The target is an HPr-rel-A system PqqD family protein from *Sphingobium*.

Target sequence: MTAERRYHQDSNAALCVLEDITLLYHRSSGQTHMVISPVPEILDALGEDDSPVTAAQVHARLERRYDLGEPEQAIAEIEAHLAGLTALGVVRRA

Starting minibinder, the first incumbent: RKYIVEPYPDKEIVKIELLDSNEDTPYFKFTFDDGDIVYLEIEKNEDPGIFTVRFRKDDYDEDDEEEKYEKFHLIAALFLQRPIFETVLRYLR

Predicted structure:
């Protein structure tokens, strides 16, 4: 897996954190989404700074706080979530 | 930034129903102690951690930007009621 894709949070999303559920409002589409683990954690790791990052870099940030198991599988799962968030427009590819 | 949420109107939920219109789009009906009814439609995504949520009342809603943001606020406020939050969370995988 080449770490060519880089992601960053879209600043036009509003978040509301409610314990195990995070609500997302995407201003451009007017849609409300609801996300549960591990998606809120991925968004937090992505938003640590404004720099676009790869899925492997997101994994490294999450590994500080969580046991993610086998790295290649965890990175692939993070990539899939980032792709899903990109499809919603709340994450952008650089 | 996190959005600060105010409670839904000062009334209590008395009934929660899951209306099975489709396995991919479960539809919740919430009845309050004054007889008011609201609905949440939850659309599943291919990503099991992501859902799209729609707030509905009795009627057909027009799509405008202010109304859509107001609905986000109402959904958030609705989830501050513990029975609703727990019922929806239990449904989610």
């Amino acid at each position: 897996m080449t770490a060519e894709r880089r992601y960053h949070q879209d600043s036009n999303a509003a978040l509301c954190v409610l314990e195990d559920i995070t609500l997302l409002y995407h201003r451009s589409s007017g849609q409300t989404h609801m996300v549960i683990s591990p998606v809120p954690e991925i968004l937090d790791a992505l938003g640590e700074d404004d720099s676009p990052v790869t899925a492997a870099q997101v994994h490294a940030r999450l590994e500080r706080r969580y046991d993610l198991g086998e790295p290649e599988q965890a990175i692939a799962e993070i990539e899939a979530h980032l792709a899903g968030l990109t499809a919603l427009g709340v994450v952008r590819r650089a | 930034r996190k959005y600060i949420v105010e409670p839904y109107p000062d009334k209590e939920i008395v009934k929660i129903e899951l209306l099975d219109s489709n396995e991919d789009t479960p539809y919740f009906k919430f009845t309050f102690d004054d007889g008011d009814i609201v609905y949440l439609e939850i659309e599943k995504n291919e990503d099991p951690g992501i859902f799209t949520v729609r707030f509905r009342k009795d009627d057909y809603d027009e799509d405008d930007e202010e109304e859509k943001y107001e609905k986000f606020h109402l959904i958030a406020a609705l989830f501050l009621q513990r029975p609703i939050f727990e019922t929806v969370l239990r449904y989610l995988r």

Nothing here was measured: the structures are models, and the effects on binding were predicted by scoring the interfaces in them.

## Step 1: Phe72Ile

Phe72Ile was inferior by the score, so the starting design remained the incumbent. Binder residue 72 sits in the first helix, where phenylalanine packed against target strand residues Leu23, Leu24, Tyr25 and Thr32. Isoleucine kept the first three and picked up Cys16, but lost Thr32. Nearby, the binder's Lys68 no longer packed on target Gly30, and the backbone hydrogen bond from the binder's Tyr69 to target Tyr25 disappeared. A likely reason is that isoleucine, smaller and without an aromatic ring, filled this greasy patch less well.

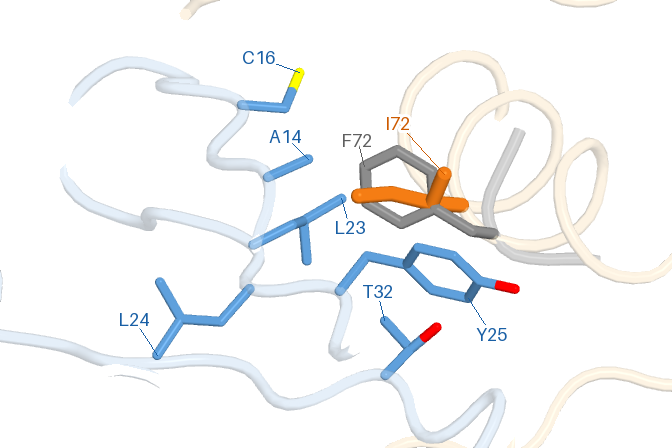
Phe72Ile in close-up, with the old side chain in gray, the new one in orange and target residues including Leu23, Leu24, Tyr25 and Thr32 in blue. Here and below, any dashes link polar atoms that lie close in one sampled model; a bond that most other predictions lack is treated as absent in the text.

## Step 2: Thr52Tyr

With Thr52Tyr, predicted affinity stayed about level, and the incumbent was kept. Residue 52 lies on the binder's fourth strand, where threonine both hydrogen-bonded to and packed on target His33. Tyrosine still packed on His33 but no longer made the hydrogen bond. Away from the mutation, the binder's Phe85 lost its packing on target Glu19. The aromatic ring's larger surface may have made up for the lost hydrogen bond.

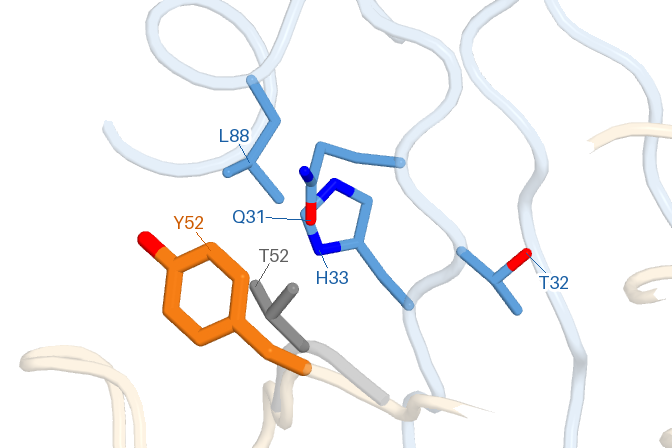
Thr52Tyr in close-up, with target residues Gln31, Thr32, His33 and Leu88.

## Step 3: Phe72Val

Phe72Val was predicted to impair binding severely, and the starting design stayed in place. This was the same helix position as in step 1, now with a still smaller side chain. Of phenylalanine's four packing partners on the target, valine kept only Tyr25; Leu23, Leu24 and Thr32 were all lost. The binder's Leu89, in the second helix, also stopped packing on target Asp20. The reading from step 1 fits here too: valine is probably too small to cover this hydrophobic surface.

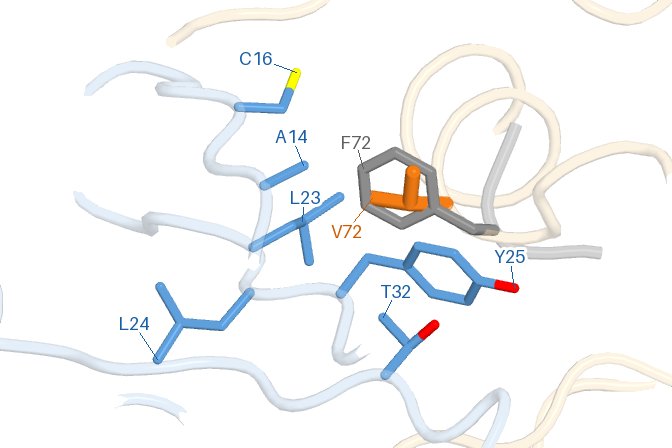
Phe72Val in close-up, with target residues including Leu23, Leu24, Tyr25 and Thr32.

## Step 4: Ala76Ser

By the score, Ala76Ser was inferior to the incumbent, which was retained. Residue 76 is one helical turn beyond Phe72, and its alanine made only slight contact with target Cys16, Leu18 and Leu23. Serine packed on Cys16 more firmly. Around it, the binder's Phe72 gained Ala14 and its Phe79 gained Ile21, while its Phe85 lost Leu18 and its Leu92 lost Ile36. Contacts were thus exchanged rather than simply lost. The cost may lie in placing a polar hydroxyl group among mostly nonpolar neighbors.

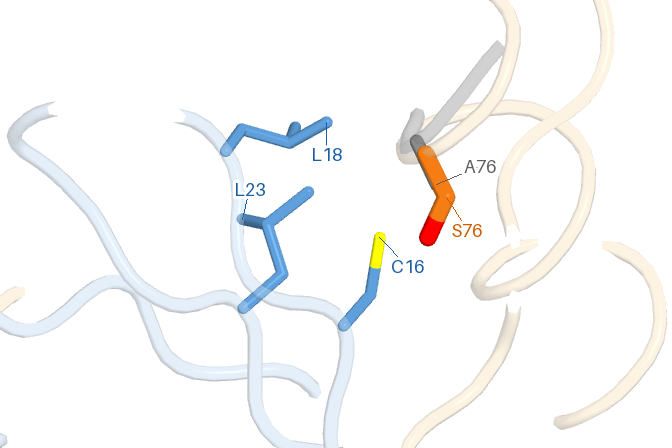
Ala76Ser in close-up, with target residues Cys16, Leu18 and Leu23.

## Step 5: Ile75Glu

Predicted affinity fell with Ile75Glu, and the incumbent did not change. Isoleucine 75, in the binder's first helix, packed on target Leu23 and Thr32. Glutamate kept Thr32 and added a hydrogen bond to it, but gave up Leu23. The binder's Val53 gained packing on Thr32 and its Leu80 on Leu18, whereas its Tyr69 lost Tyr25, its Phe72 lost Leu24 and its Leu89 lost Asp20. The new hydrogen bond evidently did not compensate, perhaps because a charged side chain suits a hydrophobic patch poorly.

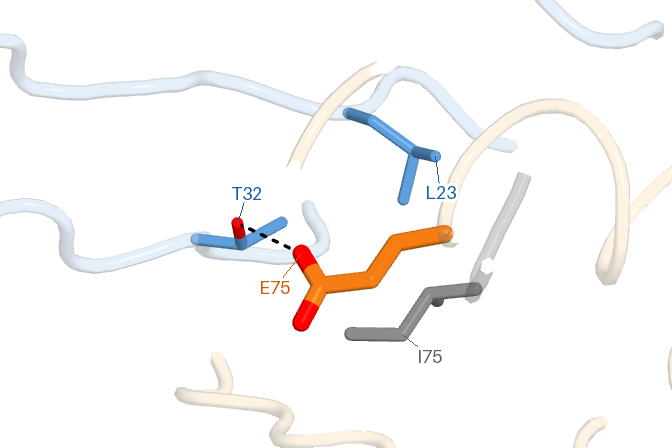
Ile75Glu in close-up, with target residues Leu23 and Thr32.

## Step 6: Phe72Val + Leu80Ala + Phe85Leu

This combination was predicted to impair binding, leaving the starting design as the incumbent. Val72 again packed only on target Tyr25. Residue 80, at the far end of the first helix, touched target Leu18 only lightly, whether as leucine or alanine. In the second helix, Phe85 had packed on Leu18, Glu19 and Ile21; Leu85 kept Ile21, gained Asp20 and lost the other two. The binder's Phe79 gained Ile21, and its Leu92 lost Ile36. Phe72Val was already harmful alone, but the shares of the other two mutations cannot be separated. The drop was smaller than in step 3, which the contacts do not explain.

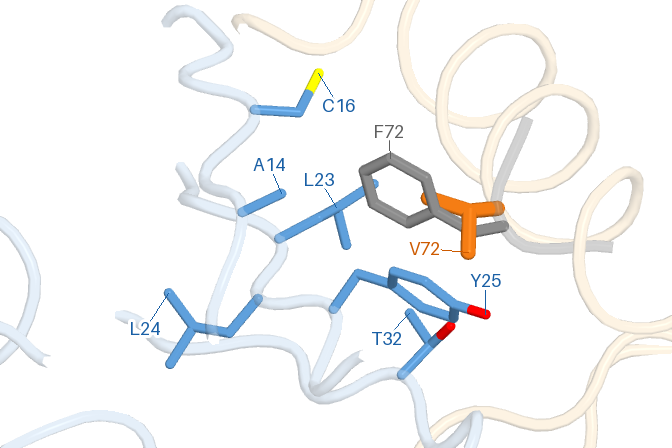
Phe72Val, one of the three mutations, in close-up with target residues including Leu23, Leu24, Tyr25 and Thr32.

## Step 7: Tyr3Trp + Val88Met + Leu89Ile

The triple mutant was inferior by the score, and the incumbent held. Tyr3, in the binder's N-terminal loop, had paired backbone to backbone with target Leu15; Trp3 lost that hydrogen bond and only brushed Leu15 and Cys16. In the second helix, Val88 had packed on target Met34, but Met88 made no lasting contact. Leu89 had packed on Asp20 and Ile21, while Ile89 had just a faint contact with Ile36. The binder's Ile42 also lost Met34, and its Phe85 lost Leu18 and Glu19; its Phe79 gained Ile21. Weakened contacts at all three sites fit the result, but no single mutation can be blamed.

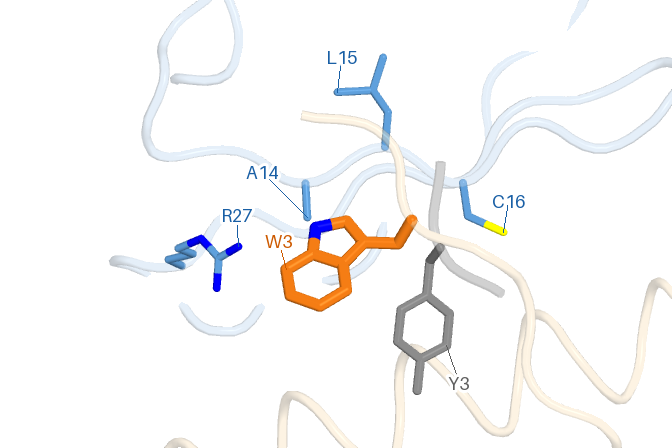
Tyr3Trp, one of the three mutations, in close-up with target residues Ala14, Leu15, Cys16 and Arg27.

## Step 8: Val5Pro

Val5Pro was predicted to improve binding, and it became the new incumbent. Residue 5 is in the N-terminal loop, where valine packed on target Cys16. Proline kept that contact and added Leu18 on the same strand. Elsewhere, the binder's Phe79 gained Ile21 and its Phe72 lost Leu24. Proline is nonpolar, and its extra hydrophobic contact may have contributed to the gain.

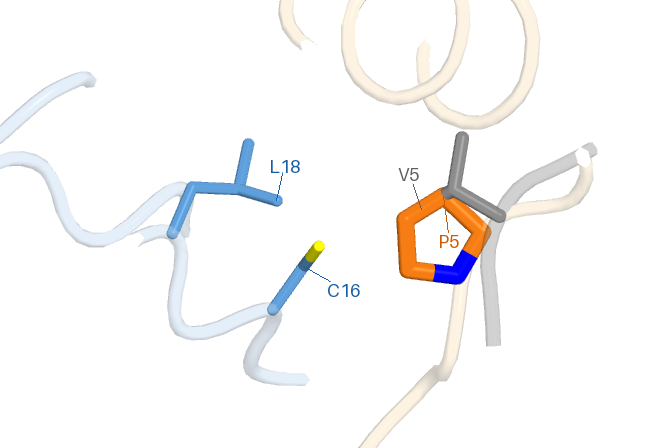
Val5Pro in close-up, with target residues Cys16 and Leu18.

## Step 9: Phe51Leu + Tyr69Trp + Phe79Trp

Added to the Val5Pro design, these mutations made predicted affinity fall sharply, and they were not carried forward. Leu51, on the fourth strand, kept its backbone pairing with target Met34 and its packing there, but lost Ile36. Trp69, in the first helix, retained Tyr25 and gained Ala14 and Arg27. Trp79, in the same helix, kept Leu18, Leu23 and Met34 but lost Ile21. The binder's Ile42 lost Met34, its Phe85 lost Leu18 and its Leu89 lost Asp20, while its Leu80 gained Leu18. Larger aromatic side chains did not bring a net benefit here, though the contacts do not show which mutation did the damage.

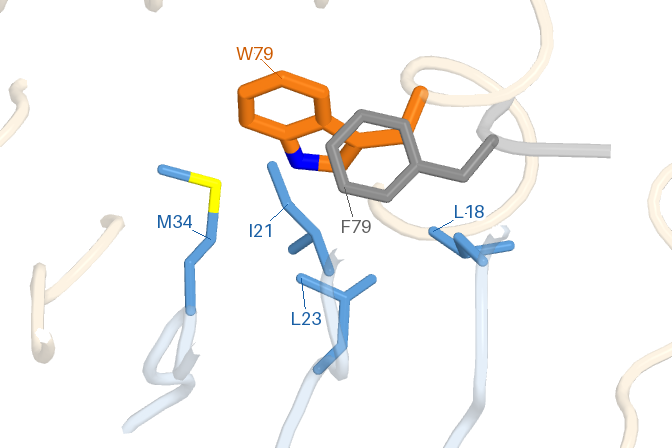
Phe79Trp, one of the three mutations, in close-up with target residues Leu18, Ile21, Leu23 and Met34.

## Step 10: Tyr3Asp + Ala76Gly + Val88Pro

This set was far inferior by the score, so the Val5Pro design remained the incumbent. Asp3 preserved the backbone hydrogen bond with target Leu15 but lost tyrosine's packing on Cys16. Gly76 kept alanine's light contacts with Cys16, Leu18 and Leu23. Pro88 lost valine's packing on Met34. The binder's Phe85 also came away from Leu18 and Ile21, and its Leu89 from Asp20. Proline tends to disrupt helices, which may have contributed at position 88, but the three effects were not isolated.

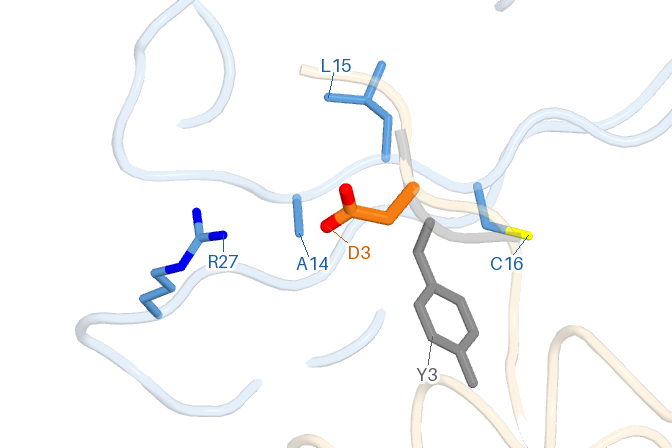
Tyr3Asp, one of the three mutations, in close-up with target residues Ala14, Leu15, Cys16 and Arg27.

## Step 11: Arg1Met + Phe51Leu + Phe72Trp

Together, these mutations were predicted to impair binding greatly, and the incumbent was unchanged. Arg1, in the N-terminal loop, had hydrogen-bonded to the backbone of target Ala13; Met1 instead paired backbone to backbone with Leu15. Leu51 again kept Met34 but lost Ile36. At position 72, tryptophan kept Cys16 and Tyr25 and gained Leu15 and Thr32, but lost Ala14 and Leu23. The binder's Ile75 lost Leu23, its Leu92 lost Met34 and its Arg93 lost a salt bridge with Asp20, while its Leu80 gained Leu18. The losses were spread widely, so the fault cannot be pinned on tryptophan or either partner.

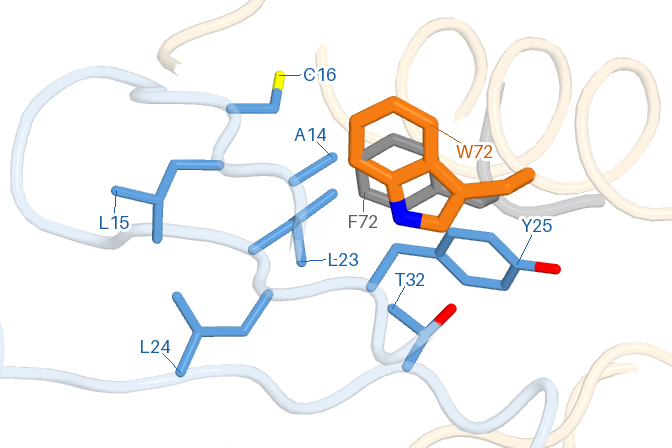
Phe72Trp, one of the three mutations, in close-up with target residues including Leu15, Cys16, Leu23, Tyr25 and Thr32.

## Step 12: Lys2Tyr

Lys2Tyr was superior by the score and was carried forward on top of Val5Pro. Lysine 2, in the N-terminal loop, had packed on target Val17. Tyrosine kept Val17 and added Leu15. The binder's Ile50 gained Gly84, while its Pro5 lost Leu18 in this model. An aromatic ring probably suits these nonpolar strand residues better than a chain ending in a positive charge.

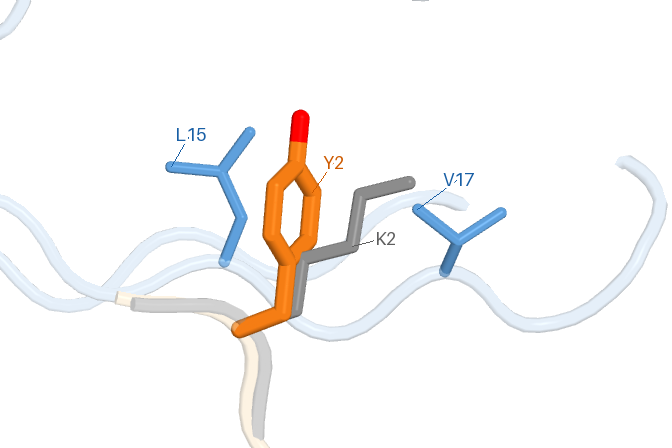
Lys2Tyr in close-up, with target residues Leu15 and Val17.

## Step 13: Lys11Val + Lys68Ile + His73Val

Predicted affinity rose with this trio, which joined Val5Pro and Lys2Tyr in the new incumbent. Residue 11, in a loop, and residue 73, in the first helix, had no lasting target contact before or after. Residue 68, also in the first helix, packed on target Gly30 both as lysine and as isoleucine. The contacts therefore do not explain the improvement, and it cannot be assigned to any one mutation.

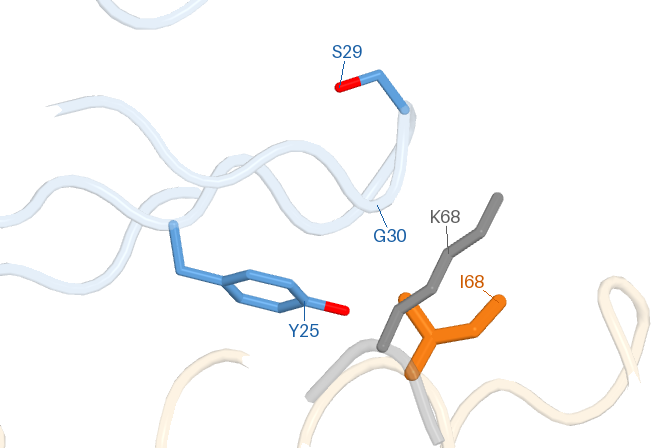
Lys68Ile, one of the three mutations, in close-up with target residues Tyr25, Ser29 and Gly30.

## Step 14: Thr52Val + Ile68Thr + Arg93Trp

The combination was far inferior by the score, and the incumbent stayed. Before it, the binder's Thr52 hydrogen-bonded to and packed on target His33, Ile68 packed on Gly30, and Arg93, in the C-terminal loop, formed a salt bridge with Asp20. The model could not place the mutant reliably against the target, so its new contacts cannot be read. Tryptophan cannot replace arginine's positive charge beside Asp20, which may have hurt, but the mutations were not tested separately.

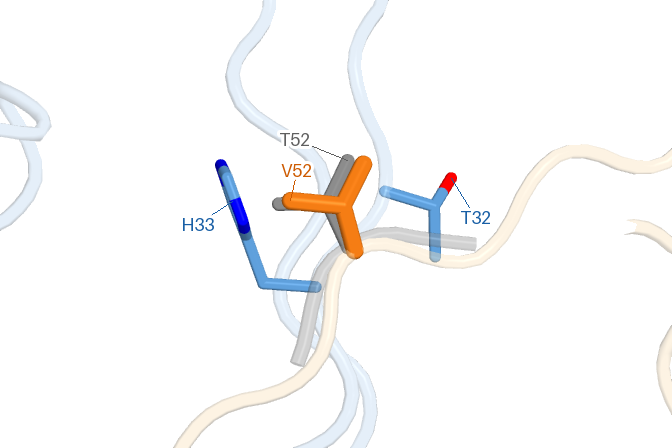
Thr52Val, one of the three mutations, in close-up with target residues Thr32 and His33.

## Step 15: Val88Leu

Val88Leu was predicted to weaken binding by a wide margin, so it was dropped. Valine 88, in the second helix, packed on target Met34, whereas leucine made only marginal contact with it. The binder's Ile42 also lost Met34, its Val53 lost Thr32 and its Phe85 lost Leu18. Leucine is only slightly larger than valine, so one possible reading is that this spot has little room for extra bulk.

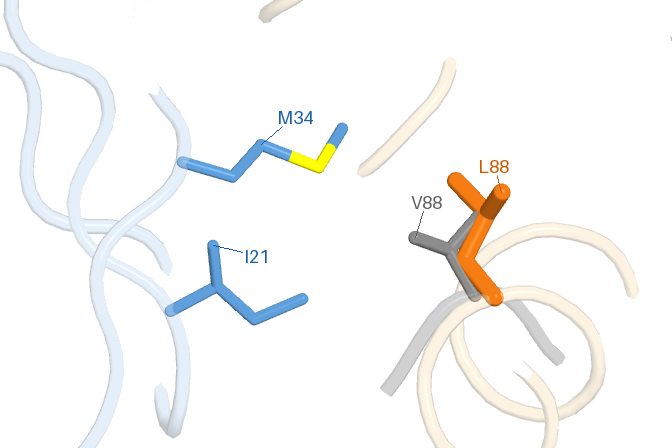
Val88Leu in close-up, with target residues Ile21 and Met34.

## Step 16: Gly49Asn

Gly49Asn left predicted affinity about the same and did not displace the incumbent. Glycine 49, in the loop before the fourth strand, paired backbone to backbone with target Ile36. Asparagine kept that pairing, packed on Ile36 and His81, and hydrogen-bonded through its side chain to the backbone of Ser37. Meanwhile, the binder's Asp47 lost its packing on His81 and its Ile50 lost Leu88. These losses may have offset the new contacts.

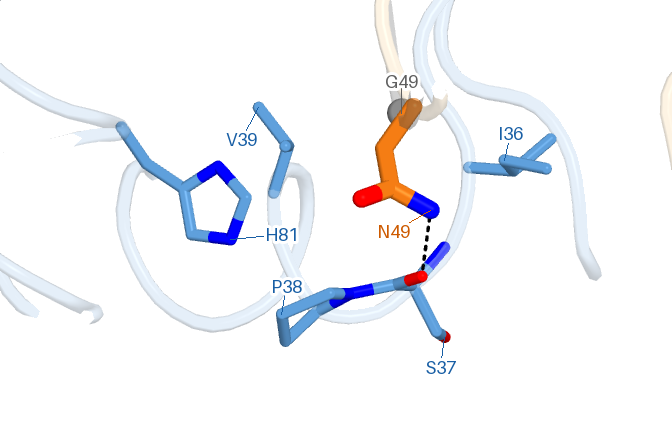
Gly49Asn in close-up, with target residues Ile36, Ser37, Val39 and His81.

## The overall best

The best design was the incumbent from step 13, carrying Lys2Tyr, Val5Pro, Lys11Val, Lys68Ile and His73Val. It was far superior to the starting design by the score, and its modelled interface was confident.

Final binder: RYYIPEPYPDVEIVKIELLDSNEDTPYFKFTFDDGDIVYLEIEKNEDPGIFTVRFRKDDYDEDDEEEIYEKFVLIAALFLQRPIFETVLRYLR

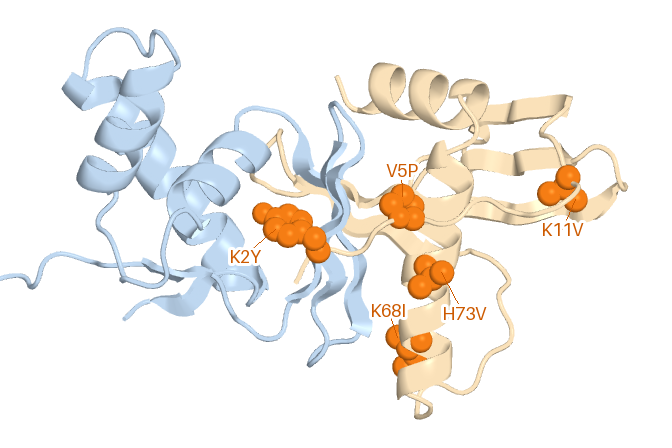
The whole final complex, with the target in pale blue, the binder in pale orange and the side chains that differ from the start as orange spheres.

## What this target wants from a binder

The predictions favor a hydrophobic face on the binder's first helix, set against the target's strands. Phenylalanine is preferred at position 72: isoleucine and valine were worse alone, and tryptophan failed only in company. Position 75 favors isoleucine over glutamate, and position 76 favors alanine over serine.

In the N-terminal loop, tyrosine at 2 and proline at 5 are favored beside target Leu15, Cys16, Val17 and Leu18. Tyr3 is worth keeping, though its replacements were tested only in combinations.

On the second helix, valine at 88 is the safest choice against Met34. Leucine was much worse alone, while methionine and proline appeared only in losing sets. Phe51, Phe79, Phe85 and Leu89 also belong to the modelled hydrophobic contact, but their individual importance remains unproven.

Positions 49 and 52 look more tolerant, since asparagine and tyrosine, respectively, changed little. At the edge, Arg82 and Arg93 form modelled salt bridges with target Glu19 and Asp20, so keeping positive charge there is reasonable. The predictions advise against shrinking Phe72, putting charge at 75 or enlarging Val88.